# Minibinder variants against Microplitis demolitor bracovirus protein H4

The target was probable tyrosine phosphatase protein H4 from Microplitis demolitor bracovirus.

Target sequence: MEINKFICSQGPKKNSCEDFWRMVLEQESCIIVSLTETDDEDQVCYEYWVKEEDYELAFGRYVVKTLEIIEESSFTRTRLRLTDVSSDTSREIHHFWYPHWSDYGNPTNPAEILNLISKVNQKRKEMKKTADSQPGPIVVHCSAGIGRTGTFCTIDNALSQLRKEQTVCLPQTVLKIQKSKI

Starting binder sequence: GSVTVDIGGYELVIPVDENNQKEIKLLVEIFIEYLNYFFDHPEDLPTEKDQMRYLKKVAKRLTAEFNAAQ

Co-folded model of the target and the binder:
Amino acid sequence: MEINKFICSQGPKKNSCEDFWRMVLEQESCIIVSLTETDDEDQVCYEYWVKEEDYELAFGRYVVKTLEIIEESSFTRTRLRLTDVSSDTSREIHHFWYPHWSDYGNPTNPAEILNLISKVNQKRKEMKKTADSQPGPIVVHCSAGIGRTGTFCTIDNALSQLRKEQTVCLPQTVLKIQKSKI
Amino acid sequence: GSVTVDIGGYELVIPVDENNQKEIKLLVEIFIEYLNYFFDHPEDLPTEKDQMRYLKKVAKRLTAEFNAAQ
Repeated sequence: MEINKFICSQGPKKNSCEDFWRMVLEQESCIIVSLTETDDEDQVCYEYWVKEEDYELAFGRYVVKTLEIIEESSFTRTRLRLTDVSSDTSREIHHFWYPHWSDYGNPTNPAEILNLISKVNQKRKEMKKTADSQPGPIVVHCSAGIGRTGTFCTIDNALSQLRKEQTVCLPQTVLKIQKSKI
Repeated sequence: GSVTVDIGGYELVIPVDENNQKEIKLLVEIFIEYLNYFFDHPEDLPTEKDQMRYLKKVAKRLTAEFNAAQ
């Protein structure tokens, strides 16, 4: 089991996108997994990135540019450039967007979740091979709650243990809620 | 705000065949069915004893589905 693999976050609101991107940069994260739809009415998750290539958004001193959008069968992978204009530093972020996880009556497809996890882990493994230092934690978020996010991380932990030990452990997880005010 | 969660492995250990895709899909289905609530409603499970009781229910359901899938 990899310790500190994930940061679980609520979906950014209109007034917290700057804080969200600050956290991503400060934690040295290079992968974001979004398990929610977005809207500009700020009721689900704000559009904190642009869904059109070569366009960008600014949130305070952070500029987020969409470099490449790749539509996979059940999720969208987006290559982003996050720039802190105050220090003129940039980082490439790989964004995995899976908006099909429903909190109500529609069953979520386990094969789609398994494929998403596989592709996220493949990208993380690639980054570990080419980096001089270990990449920061994967940022995972859904909307207002952390149910989908916690479940996603638990499934990943279970799959990792399954490969090593032919068993799974159910989590005895105490949620550590931290206000991110950076 | 954002929430940081530290998810670790714990005492409830269930054997799973990594080459059995039915068991893996059932694992994911049951985790999706049961764990969204576990994480979204900590107020319903205020003690570690309450949390463990809920997770034991998940483990029992998983074992039953694995046995039925044999």

All structures and all effects of mutations described here were predicted by computation, and none was measured.

Step 1. Consider the binder mutations Y10->L and F31->L. Relative to the starting design, which served as the first template, predicted affinity for the target was neither raised nor lowered. Binder Y10, on the second strand, had rested against target P171, whereas L10 had no lasting partner. On the first helix, binder F31 had filled a largely nonpolar patch formed by target T154, I155, A158 and L170, of which the smaller leucine reached only I155 and L170. The binder also shifted, bringing its V3 against target L162 and Q166 and its T4 into a backbone hydrogen bond with Q166. These gains may have offset the losses. The template was unchanged.

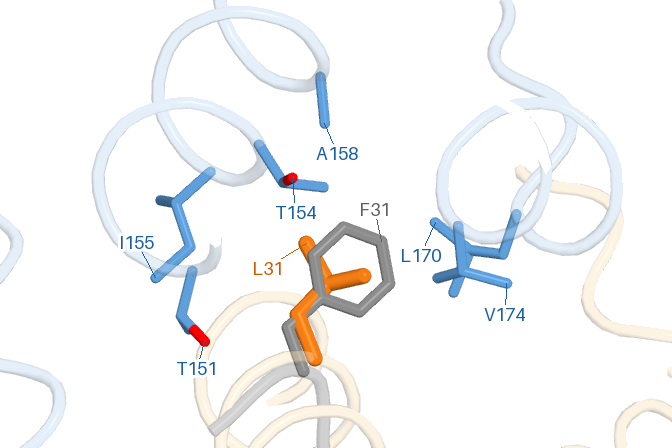
Binder mutation F31->L near target T154, I155, A158 and L170, with the old side chain in gray, the new one in orange and target residues in blue. The close-ups each come from a single predicted structure, whose polar contacts are dashed; some don't hold up in repeat predictions, and the text doesn't count them.

Step 2. Basically, V5->I, Y10->L and D40->N together pushed predicted binding sharply downward. In the template, binder strand residues V5 and Y10 touched target L175 and P171 respectively, and binder D40, on the first helix, hydrogen-bonded to the backbone of target I146 and G147. The variant could not be placed reliably, so its contacts were unknown. Backbone NH groups often hold a carboxylate better than a neutral amide, which made D40->N a plausible cause, though it was not tested alone. None of the mutations was kept.

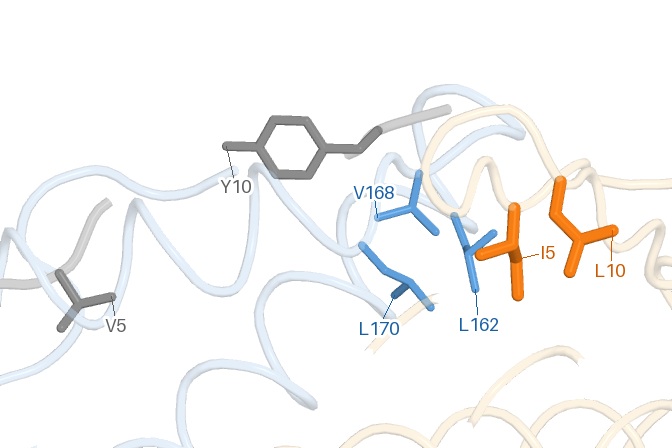
Binder mutations V5->I and Y10->L with target L162, V168 and L170, the old binder superimposed on the new pose.

Step 3. Predicted affinity following F31->Y, with the template as reference, was maintained. The tyrosine preserved the ring's contacts with target T154, I155, A158 and L170, reached further to T173 and V174, and hydrogen-bonded to T173. As the pose shifted, the binder's first strand gained contacts, but its V28, I32 and N36 lost touch with target I113, W101 and G147 respectively. The site apparently had room for a hydroxyl without any net benefit from it, and the template retained F31.

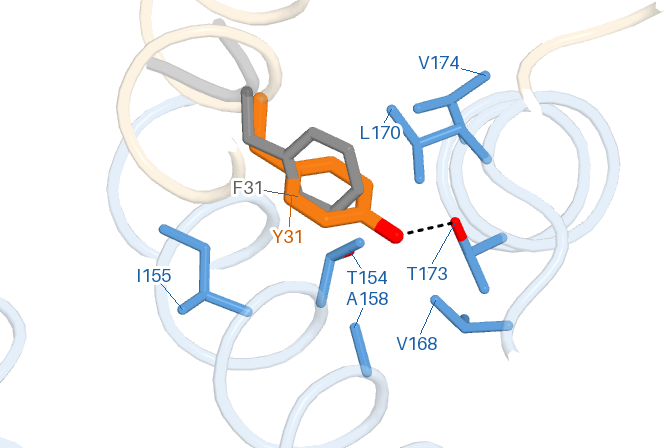
Binder mutation F31->Y among target T154, I155, A158, L170, T173 and V174.

Step 4. After I32->Q and E48->L, the predicted affinity was far lower. Binder I32, on the first helix, had lain against target W101 and T108, while E48, on the second helix, had no consistent contact. The variant gave no trustworthy pose to inspect. Placing a polar amide where a hydrophobic side chain had met a tryptophan seemed the likelier problem, but the two effects could not be separated. Both mutations were dropped.

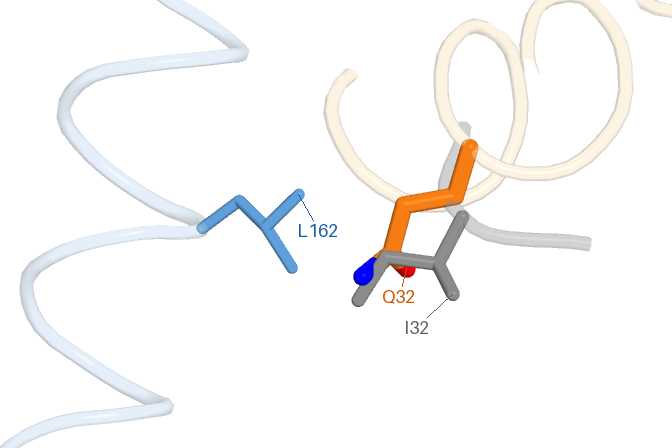
Binder mutation I32->Q with target L162, the old binder overlaid on the new pose.

Step 5. Consider K25->V and F39->Y, both on the first helix. Relative to the template, computed affinity was lowered. Binder K25 had only grazed target P110 and L114, and the valine settled against P110 and A111. Binder F39 had covered target I146, G150 and T151, while the tyrosine exchanged T151 for G147, and the binder as a whole adopted a different pose. Glycines let a ring lie close to the target backbone, where an added hydroxyl may have been hard to accommodate, although the valine could also have been responsible. The template stayed as it was.

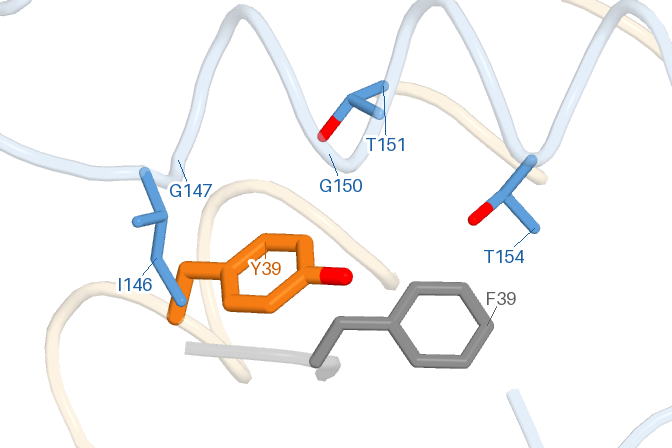
Binder mutation F39->Y beside target I146, G147, G150 and T151, with the old binder aligned to the new pose.

Step 6. Basically, N36->Q pushed predicted binding upward. Binder N36, on the first helix, had touched target G147 and hydrogen-bonded to target T151 through both its backbone and its side chain. Glutamine kept the G147 contact and the backbone bond, but its side chain bonded to target W101 instead. Binder K25 also closed in on target P110. Because this mutation came alone, the gain could be assigned to it, and the likely reason was that the extra methylene carried the amide within reach of the tryptophan. This variant became the template.

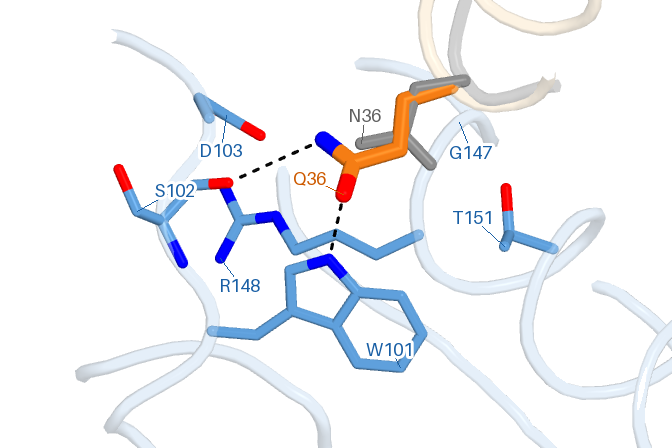
Binder mutation N36->Q with target W101, S102, G147 and T151.

Step 7. Modelled affinity following K25->E held level with that of the template. Binder K25 had contacted target P110 and A111, and the glutamate kept only P110. In a shifted pose, the binder's N-terminus picked up contacts with target Q10, I177 and K179, while binder F39 and D40 no longer sat against target G147. The target residues touching position 25 were uncharged, which may explain why reversing its charge mattered little. The mutation was not adopted at this step.

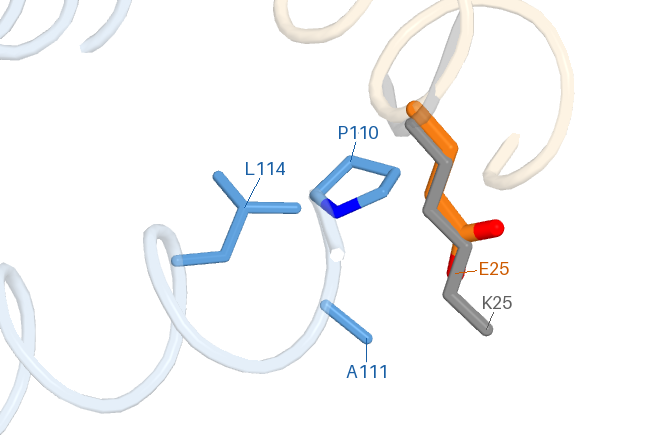
Binder mutation K25->E next to target P110, A111 and L114.

Step 8. After I24->L, F38->L and Y54->F, the expected affinity was lower. On the first helix, binder L24 touched target L114 and L159 just as isoleucine had, but L38 merely brushed target V174, where F38 had leaned on V174 and Q178. Binder position 54, on the second helix, had no stable contact in either form. The binder moved, gaining first-strand contacts while its F31 lost target A158 and its F39 and D40 lost packing against target G147. A looser fit along the first helix was a possible cause, though no single mutation could be blamed. All were discarded.

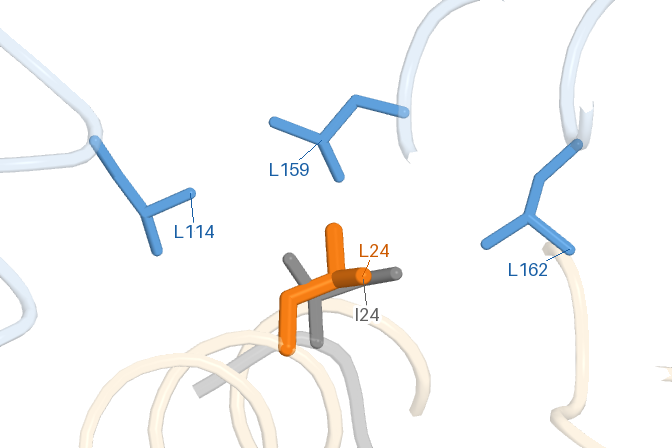
Binder mutation I24->L near target L114, L159 and L162.

Step 9. Consider V13->I, K25->E and F38->L. Against the template, predicted affinity was reduced. Binder position 13, on the second strand, lost its faint contact with target T167 and V168. Binder E25 retained only target A111, and L38 met target Q172 in place of V174 and Q178. The pose shifted, forming backbone bonds to target Q178 and S180 but separating binder V28, F31 and I32 from target L114, T154 and W101 respectively. F38->L was shared with step 8, which cast suspicion on it without isolating it. The template was again retained.

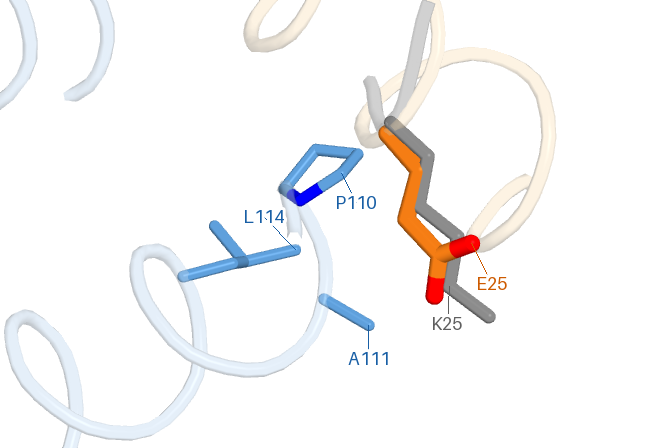
Binder mutation K25->E with target P110, A111 and L114.

Step 10. Basically, S2->K, Q36->E and F38->Y moved computed binding upward. Binder K2, near the N-terminus, skimmed target Q166, where serine had had no regular partner. Binder E36 kept the hydrogen bonds to target W101 and T151 and now lay against W101 rather than G147, while Y38 met target T173 instead of V174 and Q178. As the pose shifted, a few first-helix contacts disappeared, but the backbone of binder T4 bonded to that of target Q166, and the backbone of binder D6 to those of target V168 and L170. This sheet-like pairing may have supplied the gain, although the contacts did not reveal which mutation brought it about. All three entered the template.

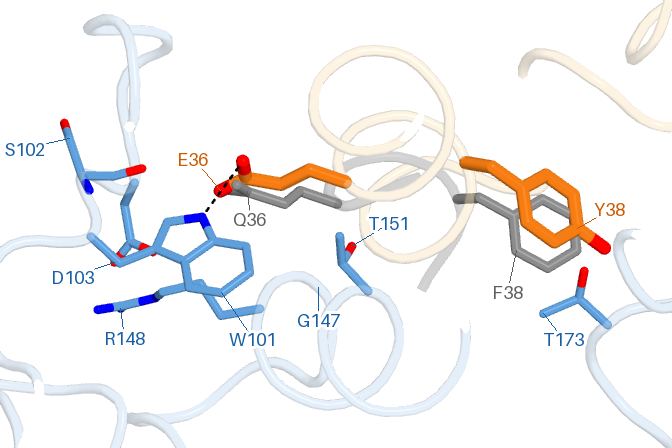
Binder mutations Q36->E and F38->Y with target W101, G147, T151 and T173.

Step 11. Predicted affinity following D6->K and E36->Q increased slightly over the template. On the first strand, binder K6 preserved the backbone pairing and the contact with target C169, and its longer side chain also reached target T167. Binder Q36 kept the glutamate's contacts and added a hydrogen bond to the backbone of target S102, plausibly because an amide can donate hydrogen bonds while a carboxylate only accepts them. Binder I32 also gained target I113. Either mutation could have contributed, and both were carried forward.

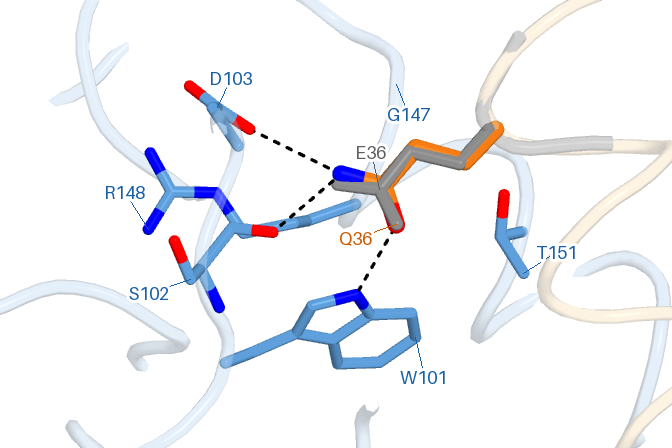
Binder mutation E36->Q among target W101, S102, D103, G147 and T151.

Step 12. After P46->Y, the modelled affinity was about the same. Binder P46, in the loop between the helices, had made no persistent contact, whereas the tyrosine reached target L175. Binder G8 and P42 gained contacts too, but I32 lost target T151 and I155, and binder L35 lost target P171. Contact at the edge of the interface seemed to have been traded for contact at its centre. The template kept the proline.

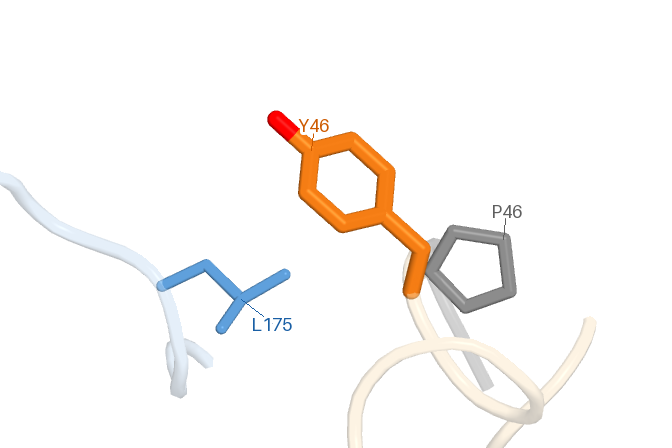
Binder mutation P46->Y beside target L175.

Step 13. Consider I7->F and D40->L. Relative to the template, predicted affinity was greatly lowered. On the first strand, binder F7 pressed against target L170, where isoleucine had lightly touched L170 and P171. Binder L40 contacted target D103 and G147, removing a negative charge from beside D103 but giving up the aspartate's hydrogen bond to the G147 backbone. Despite some gains elsewhere, binder V28 and F31 both lost target I155. Together with step 2, this suggested that the carboxylate's bond was worth more than any repulsion cost, although the bulkier F7 might also have disturbed the fit. Neither mutation was kept.

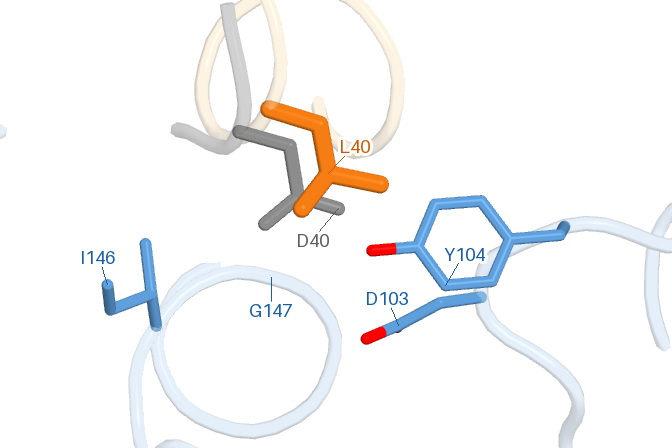
Binder mutation D40->L with target D103, Y104, I146 and G147.

Step 14. Basically, K2->S and K25->E nudged predicted binding slightly upward. Binder S2 stayed in marginal contact with target Q166, as the lysine had been. Binder E25 kept target A111 and added L114, while binder I32 lost target T151 and binder Y38 lost a hydrogen bond to the target Q172 backbone. K25->E alone had been neutral on an earlier template, and these contacts did not clearly explain the small gain. The variant became the template.

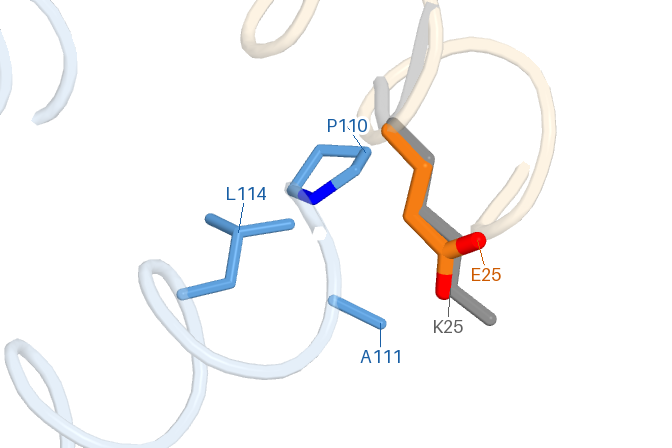
Binder mutation K25->E alongside target P110, A111 and L114.

Step 15. Computed affinity following E18->I and Y38->L, with the template as reference, was maintained. Binder E18, in a loop, had lain against target L162 and Q166 and hydrogen-bonded to Q166, while isoleucine only grazed them. Binder Y38 had contacted target P171 and T173 and bonded to the backbone of T173 and V174, while leucine just reached P171 and V174. New contacts from binder Q36, F39 and D40 to target W101, P171 and Y104 respectively may have compensated, so a ring at position 38 appeared dispensable in this setting. The template was unchanged.

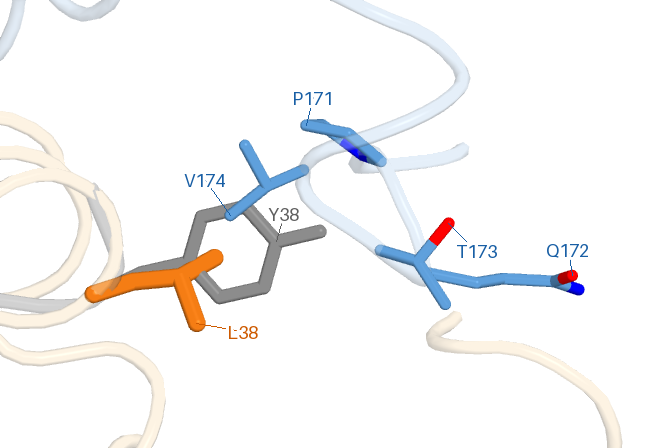
Binder mutation Y38->L near target P171, Q172, T173 and V174.

The best design overall was the template from step 14, which differed from the start by D6->K, K25->E, N36->Q and F38->Y. It was predicted to bind far better than the starting design, with a confidently modelled interface.

Final binder sequence: GSVTVKIGGYELVIPVDENNQKEIELLVEIFIEYLQYYFDHPEDLPTEKDQMRYLKKVAKRLTAEFNAAQ

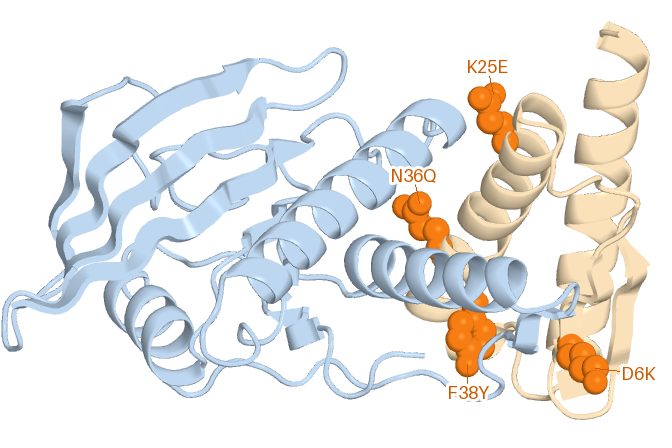
The whole final complex, with the target in pale blue, the binder in pale orange and the side chains that differ from the start as orange spheres.

The predictions favored a binder whose first helix laid hydrophobic side chains across the target. Binder I24, V28 and I32 covered the region of target P110, I113, L114 and I155, binder F31 and L35 lay around target T154, A158 and L170, and binder F39 sat over target I146, G147, G150 and T151. Position 31 accepted tyrosine and, alongside Y10->L, leucine. The clearest single preference was glutamine over asparagine at binder position 36, where it reached target W101. The higher-ranked designs also kept binder D40 bonded to the target G147 backbone and paired the backbone of binder T4 and K6 with target Q166, V168 and L170.

The predictions most strongly disfavored variants that replaced binder D40 or made I32 polar, and also disfavored F39->Y combined with K25->V. These were the changes to avoid, with the caveat that each was tested only in combination. An aromatic residue at binder position 38 was the safer choice, though not always needed, while reversing the charge at position 25 or adding a ring at position 46 offered no predicted benefit alone.